# Substitutions in a minibinder against the CREB-binding protein bromodomain

The target is the bromodomain of human CREB-binding protein.

Target sequence: FKPEELRQALMPTLEALYRQDPESLPFRQPVDPQLLGIPDYFDIVKNPMDLSTIKRKLDTGQYQEPWQYVDDVWLMFNNAWLYNRKTSRVYKFCSKLAEVFEQEIDPV

Starting binder sequence: PPDADDPNFLFFLRAMSEFYAAGGNPEALARMRREFRDAGLEDSDDRYARAMRNFLEQEAERLARQAQ

Structure prediction before any mutation:
């Protein structure tokens, strides 16, 4: 796959996640544990991922195959489901984004 | 984990997202400071008001260094 072909095919699926308001807000930038007062975050989440990092990787041709992009999106979701309690807003927002993503990614 | 019911959590995340979307420049910083002040948060002890205050300070220092 050529980088521009991947970008053209996959960017709409990323944009669908960004359009979710307020659900995408916790995911638009990397988690900063010190800033947010959650110092245990990196003890639990070993491989952080967020929408801005995924967008940069897609824009700069860092994915060779579509499944690599999908793995990063699921990494982002799985991190949020792992760290946050099921009753939390962030967990519920993550579940909404995953629902949207599954609808958008199937034809790709 | 952060308190997901705190209205200041989403306020901060939205303000931060808008700051970066505008390019993270001095004008975007000044706008974010005005929003923080107008929301009445400058003297708040709330966790996310403190986080936003710290973020504003960090970005002001970064922009000052870039101007050198």
């Amino acid at each position: 796959f050529k980088p521009e072909e991947l970008r053209q095919a996959l960017m709409p699926t990323l944009e669908a996640l960004y359009r979710q308001d307020p659900e995408s807000l916790p995911f638009r930038q990397p988690v900063d544990p010190q800033l947010l007062g959650i110092p245990d975050y990196f003890d639990i989440v070993k491989n952080p991922m967020d929408l801005s990092t995924i967008k940069r990787k897609l824009d700069t041709g860092q994915y060779q195959e579509p499944w690599q992009y999908v793995d990063d999106v699921w990494l982002m979701f799985n991190n949020a489901w792992l760290y946050n309690r099921k009753t939390s807003r962030v967990y519920k927002f993550c579940s909404k984004l995953a629902e949207v993503f599954e609808q958008e990614i199937d034809p790709v | 984990p952060p308190d997901a019911d705190d209205p200041n959590f989403l306020f901060f995340l939205r303000a931060m997202s808008e700051f970066y979307a505008a390019g993270g420049n001095p004008e975007a910083l000044a706008r974010m400071r005005r929003e923080f002040r107008d929301a009445g948060l400058e003297d708040s002890d709330d966790r996310y008001a403190r986080a936003m205050r710290n973020f504003l300070e960090q970005e002001a220092e970064r922009l000052a260094r870039q101007a050198q």

All structures and binding effects described here are computed predictions, not experimental measurements.

## Step 1: Ala15Leu

The starting design is the first baseline for comparison. Its Ala15, in helix 1, has no lasting contact with the target. The Ala15Leu variant shows essentially unchanged predicted binding and is not kept. Leucine does not reach the target either, which probably explains the result, although some contacts elsewhere rearrange.

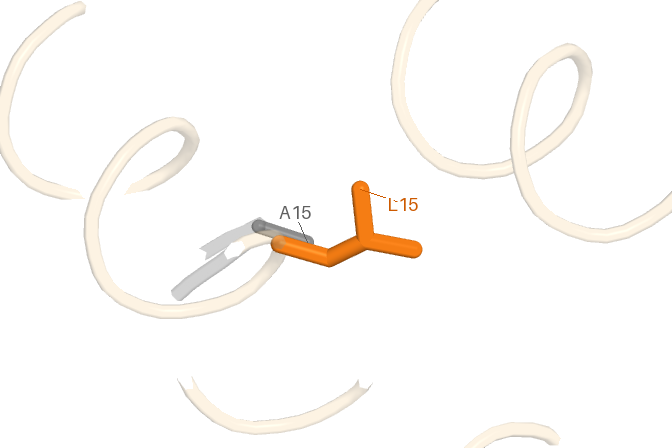
Ala15Leu, with the old side chain gray and the new one orange; target residues, otherwise blue, are too distant to appear. The close-ups each come from a single predicted structure, whose polar contacts are dashed; the description keeps to bonds found in a majority of the models.

## Step 2: Asp5Pro and Tyr20Arg

Asp5, in the binder's opening loop, forms a salt bridge and a backbone hydrogen bond with target Arg89, while Tyr20 in helix 1 has no regular partner. Carrying Asp5Pro and Tyr20Arg, the binder is predicted to be far weaker than the baseline, and both are dropped. The variant cannot be placed reliably on the target. Proline lacks both the negative charge and the backbone NH of aspartate, but either substitution could be responsible.

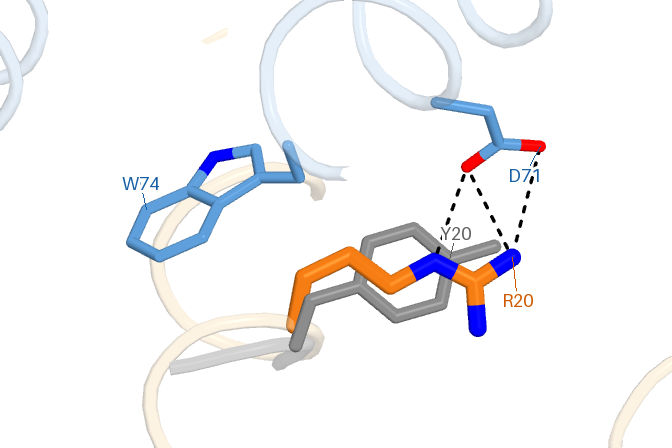
Tyr20Arg near target Asp71 and Trp74, with the old binder laid onto the new pose.

## Step 3: Asp5Glu

Asp5Glu lengthens the binder's acidic partner for target Arg89 by one carbon. Introduced into the baseline, it produces no net change in predicted binding and is set aside. Glutamate keeps both the salt bridge and the backbone hydrogen bond, so the two acids seem interchangeable here.

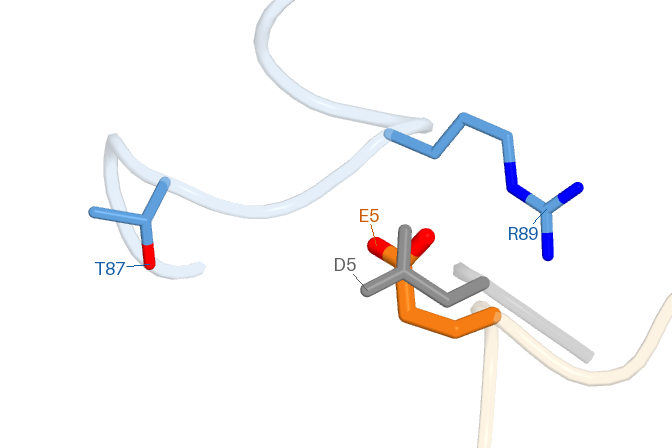
Asp5Glu beside target Thr87 and Arg89.

## Step 4: Ala4Trp

Ala4, in the binder's opening loop, rests against target Arg89 and hydrogen-bonds to it through the backbone. With Ala4Trp in place, the modelled binder appears to match the baseline, which stands. Tryptophan touches target Pro26 and Arg89, but the binder shifts, and its residues 4 and 5 lose their polar links to Arg89. The gains and losses may cancel.

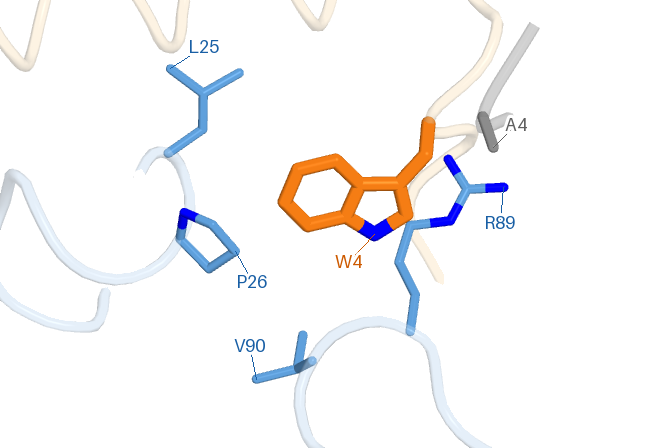
Ala4Trp among target Leu25, Pro26, Arg89 and Val90, with the old binder laid onto the new pose.

## Step 5: Pro1Leu

The binder's first residue, Pro1, only grazes target Ile38 and Tyr83. With Pro1Leu, predicted binding stays about where it was, so proline remains. Leucine meets target Leu36, Ile38 and Val90, and its backbone hydrogen-bonds to Asn84. Meanwhile binder Leu10 loses touch with target Arg89 and Phe93, which may offset these additions.

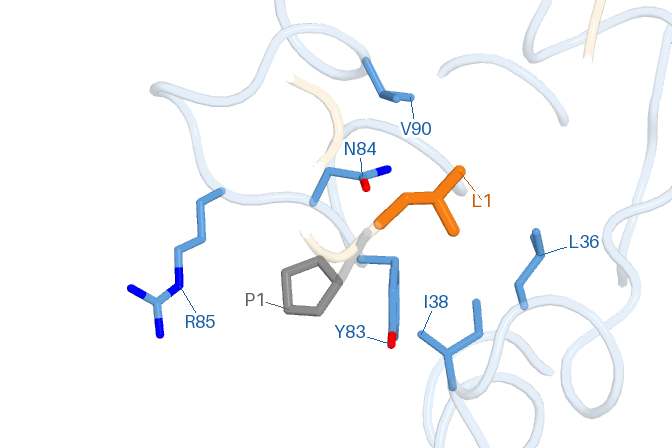
Pro1Leu with target Leu36, Ile38, Tyr83, Asn84 and Val90.

## Step 6: Ala4Trp and Phe12Glu

Ala4Trp returns beside target Arg89, now with Phe12Glu, which replaces a helix 1 ring lying against target Leu35. The pair is a predicted loss for binding and is discarded. The binder shifts as in step 4, and glutamate hardly reaches Leu35. Since Ala4Trp alone is neutral, Phe12Glu is the likely cause: a charged group is a poor substitute for a ring beside leucine.

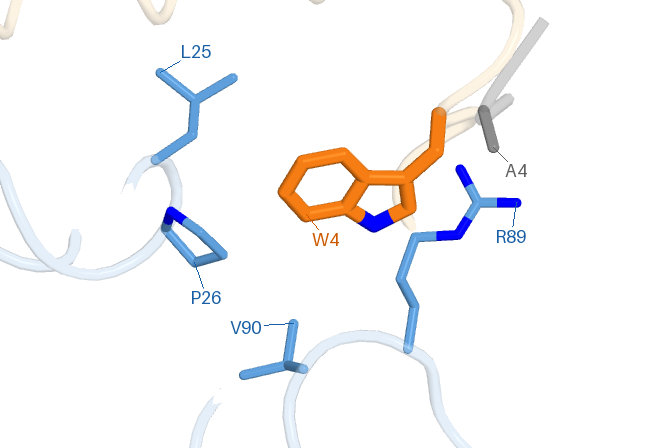
Ala4Trp in the paired variant, near target Leu25, Pro26, Arg89 and Val90, with the old binder laid onto the new pose.

## Step 7: Leu10Met

Leu10, in binder helix 1, contacts target Arg89 and Phe93. The Leu10Met variant shows about the same computed binding and is not adopted. Methionine keeps Phe93 and trades Arg89 for target Leu25, apparently an even exchange between nonpolar side chains of similar size.

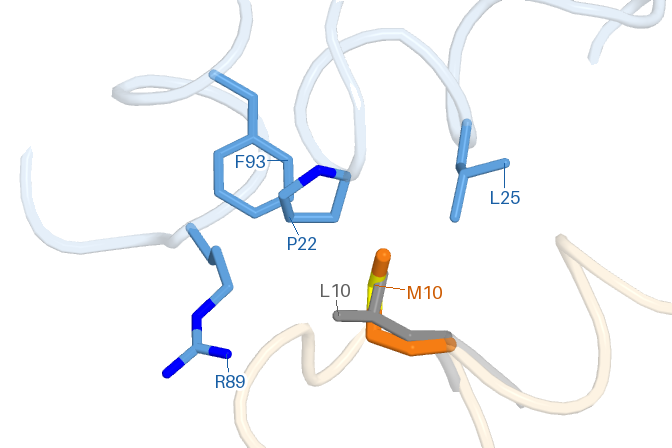
Leu10Met among target Pro22, Leu25, Arg89 and Phe93.

## Step 8: Leu10Trp

The same binder leucine, against target Arg89 and Phe93, now becomes an aromatic residue. Carrying Leu10Trp, the binder is predicted to be far stronger than the baseline and replaces it. Tryptophan retains both partners and adds target Leu25, Pro26 and Val90, while binder Phe12 gains target Leu36. In this background, the broad ring plausibly helps by covering nonpolar surface across two helical stretches of the target.

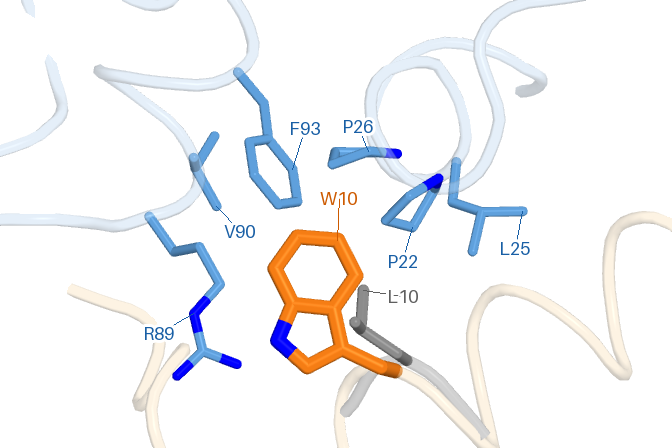
Leu10Trp among target Pro22, Leu25, Pro26, Arg89, Val90 and Phe93.

## Step 9: Pro2Trp

Pro2, in the binder's opening loop, lightly brushes target Ile38, Tyr83 and Asn84. Introduced into the baseline, Pro2Trp produces no appreciable change in predicted binding and is left out. Tryptophan engages those residues plus target Val31, Leu36 and Val90, and hydrogen-bonds to Asn84, while binder Ala4 loses its bond to target Arg89. The contacts do not explain why so much added packing brings so little.

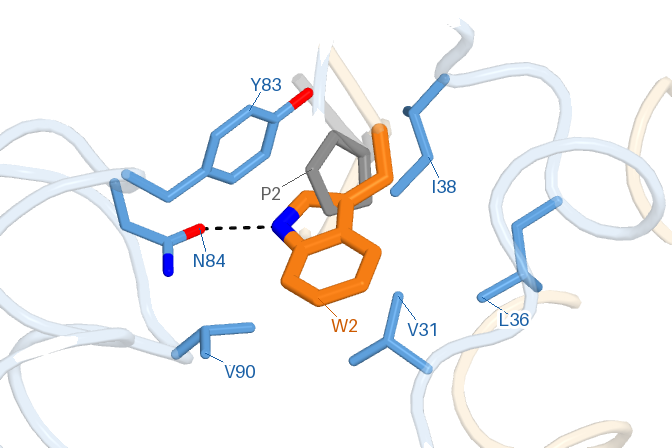
Pro2Trp with target Val31, Leu36, Ile38, Tyr83, Asn84 and Val90.

## Step 10: Ser17Trp

Ser17, in binder helix 1, touches and hydrogen-bonds to target Arg28. With Ser17Trp in place, the modelled binder appears to underperform the baseline by a wide margin, so serine stays. Tryptophan lies against target Tyr18 and Arg28 without the hydrogen bond, and binder Tyr20 loses contact with target Gln29. This site probably suits a small polar side chain.

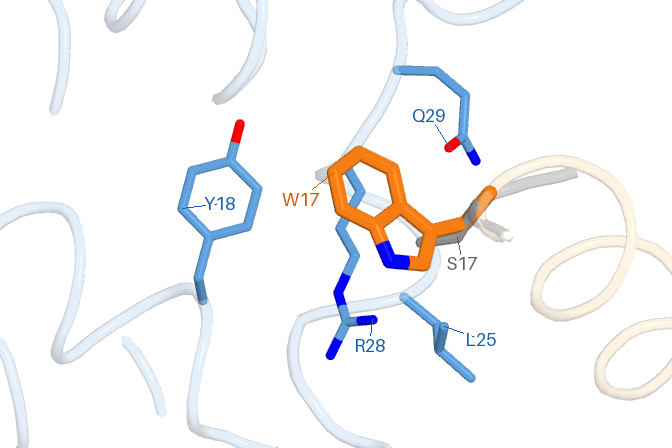
Ser17Trp near target Tyr18, Leu25, Arg28 and Gln29.

## Step 11: Ala4Val and Arg47Lys

The backbone of binder Ala4 hydrogen-bonds to target Arg89, and Arg47 in helix 3 bonds to the target backbone at Leu36 and Gly37. With Ala4Val and Arg47Lys, predicted binding gets worse, and neither is kept. Valine preserves its bond, but lysine finds no stable partner, and binder Phe9 parts from target Val90. Losing arginine's reach and forked hydrogen-bonding group is a plausible cause, though neither substitution is tested alone.

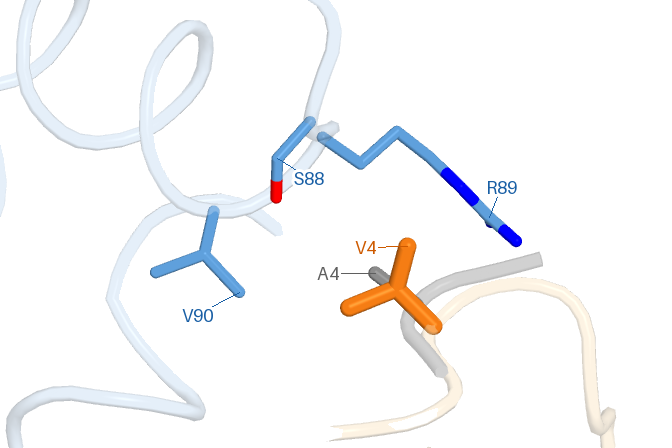
Ala4Val beside target Ser88, Arg89 and Val90.

## Step 12: Ala51Ile

Ala51, in binder helix 3, makes only glancing contact with target Leu35. Ala51Ile is predicted to be binding-neutral and is not carried forward. Isoleucine settles against target Leu35 and Leu36, but binder Arg47 loses its bond to target Gly37, perhaps cancelling the benefit.

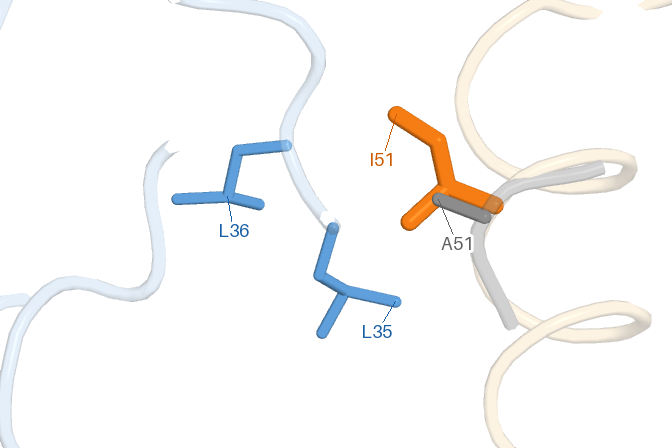
Ala51Ile beside target Leu35 and Leu36.

## Step 13: Met16Gln and Gln58Arg

Met16, in binder helix 1, leans on target Gln29, while Gln58 in helix 3 makes no persistent contact. The variant with Met16Gln and Gln58Arg shows slightly better predicted binding and becomes the baseline. Gln16 only skims target Gln29 and Leu35, whereas Arg58 forms a salt bridge with target Asp32. The new charge pair may account for the gain, but the two effects cannot be separated.

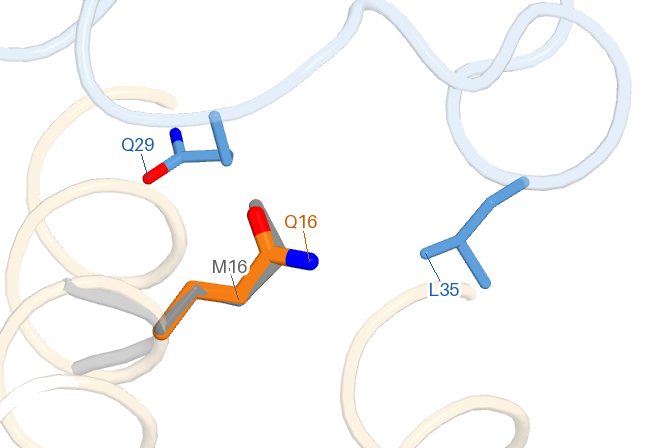
Met16Gln near target Gln29 and Leu35.

## Step 14: Pro2Leu and Phe55Tyr

Binder Pro2 now touches target Ile38, and Phe55 in helix 3 rests on target Leu35. Carrying Pro2Leu and Phe55Tyr, the binder is expected to be slightly stronger than the baseline, and both are kept. Leucine spans target Leu36 and Ile38, while tyrosine maintains the Leu35 contact. Either could contribute, and the neutral Pro2Trp warns that extra contact at position 2 is not enough in itself.

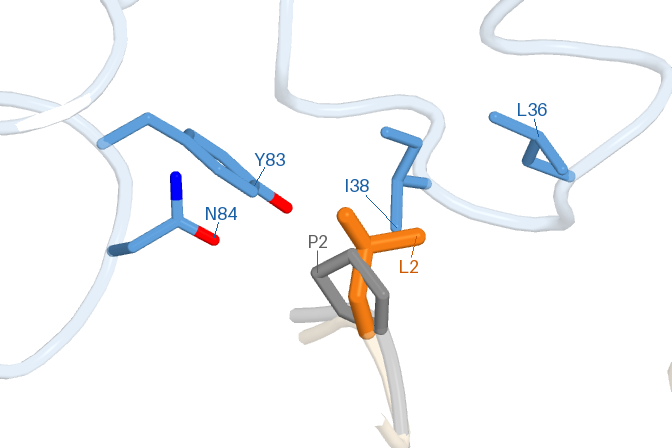
Pro2Leu with target Leu36, Ile38, Tyr83 and Asn84.

## Step 15: Leu2Ile and Asp5Trp

In the binder's opening loop, Leu2 contacts target Leu36 and Ile38, and Asp5 by now scarcely meets target Arg89. Introduced into the baseline, Leu2Ile and Asp5Trp produce a large loss in predicted binding and are rejected. Isoleucine keeps the same partners, tryptophan lies along Arg89, and binder Phe12 loses target Leu36. Removing an acid near arginine may be costly, but the contacts do not explain a loss this large.

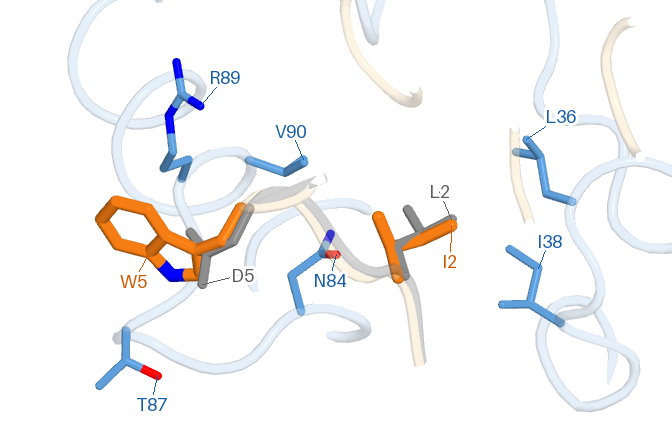
Leu2Ile and Asp5Trp with target Leu36, Ile38, Asn84, Thr87, Arg89 and Val90.

## Step 16: Trp10Ile and Tyr20His

In binder helix 1, Trp10 covers target Leu25, Pro26, Arg89, Val90 and Phe93, and Tyr20 touches target Gln29. With Trp10Ile and Tyr20His in place, the modelled binder appears to match the baseline, which is retained. Isoleucine makes only faint contact with Leu25, Arg89 and Phe93, while histidine keeps Gln29. After step 8 this is surprising, and the contacts offer no explanation. Replacing Tyr20 may compensate, or tryptophan may matter less in this background.

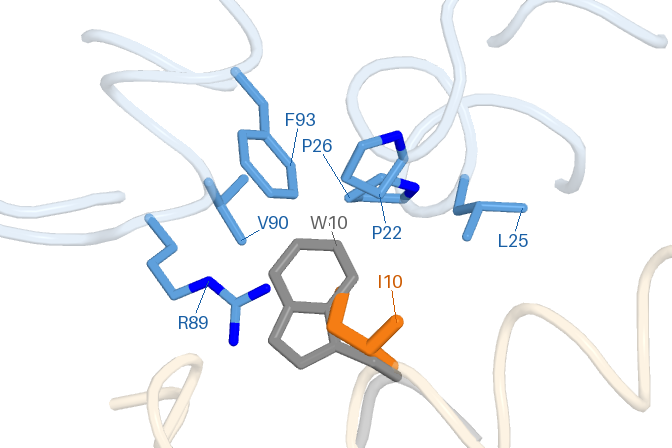
Trp10Ile among target Pro22, Leu25, Pro26, Arg89, Val90 and Phe93.

## Step 17: Tyr20Val

Binder Tyr20, still against target Gln29, now becomes a small branched residue. Tyr20Val is a predicted gain for binding and joins the baseline. Valine touches the same Gln29, so no new partner accounts for the gain. A compact side chain may simply fit there more easily.

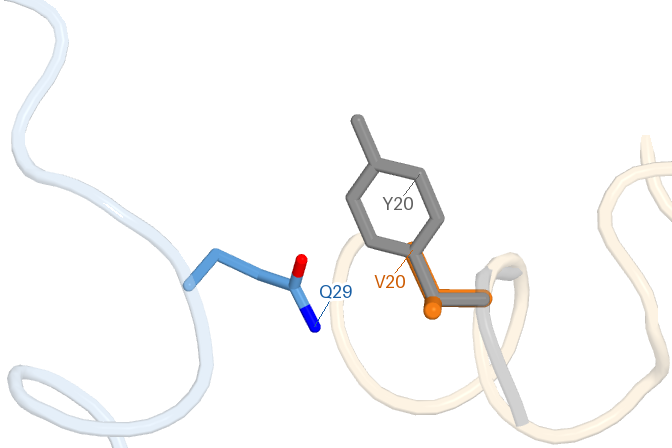
Tyr20Val beside target Gln29.

## What this target wants from a binder

The best design carries Pro2Leu, Leu10Trp, Met16Gln, Tyr20Val, Phe55Tyr and Gln58Arg. It is predicted to bind far better than the starting design, and its interface is modelled with confidence.

Final binder sequence: PLDADDPNFWFFLRAQSEFVAAGGNPEALARMRREFRDAGLEDSDDRYARAMRNYLEREAERLARQAQ

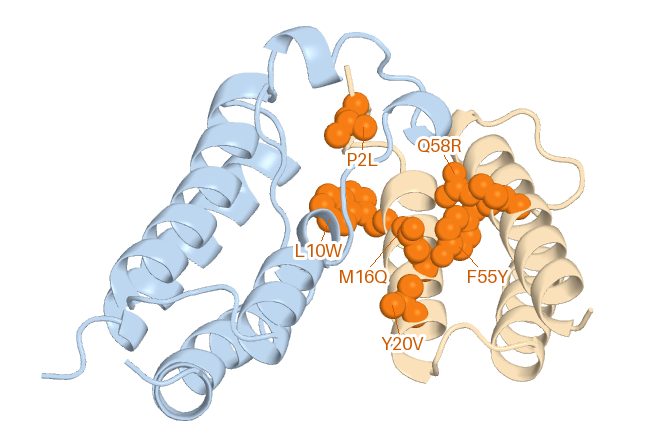
The final complex, with the target pale blue, the binder pale orange and the side chains that differ from the start as orange spheres.

The predictions favor nonpolar side chains on two target patches. Binder Phe9, Trp10 and Leu13 cover the one formed by target Leu25, Pro26, Arg89, Val90 and Phe93. Tryptophan at position 10 gives the largest predicted gain, although isoleucine is tolerated alongside Tyr20His. Binder Leu2, Phe12, Tyr48, Ala51 and Tyr55 cover the other, formed by target Leu35, Leu36 and Ile38.

Around these patches, the favored design offers matching polar groups. Binder Arg14 and Arg58 pair with target Asp21 and Asp32, respectively. Binder Ser17 hydrogen-bonds to target Arg28, and binder Arg47 to the target backbone at Leu36 and Gly37. Binder Gln16 and Val20 meet target Gln29, with valine preferred over tyrosine at position 20.

The predictions argue against tryptophan at binder position 17 and an acid at position 12. Less certainly, since the evidence comes only from paired substitutions, they discourage shortening Arg47 or removing the acid at position 5. Larger nonpolar residues introduced singly at positions 1, 2, 4 and 51 add contacts without improving predicted binding, so added contact alone is no reason to keep a substitution.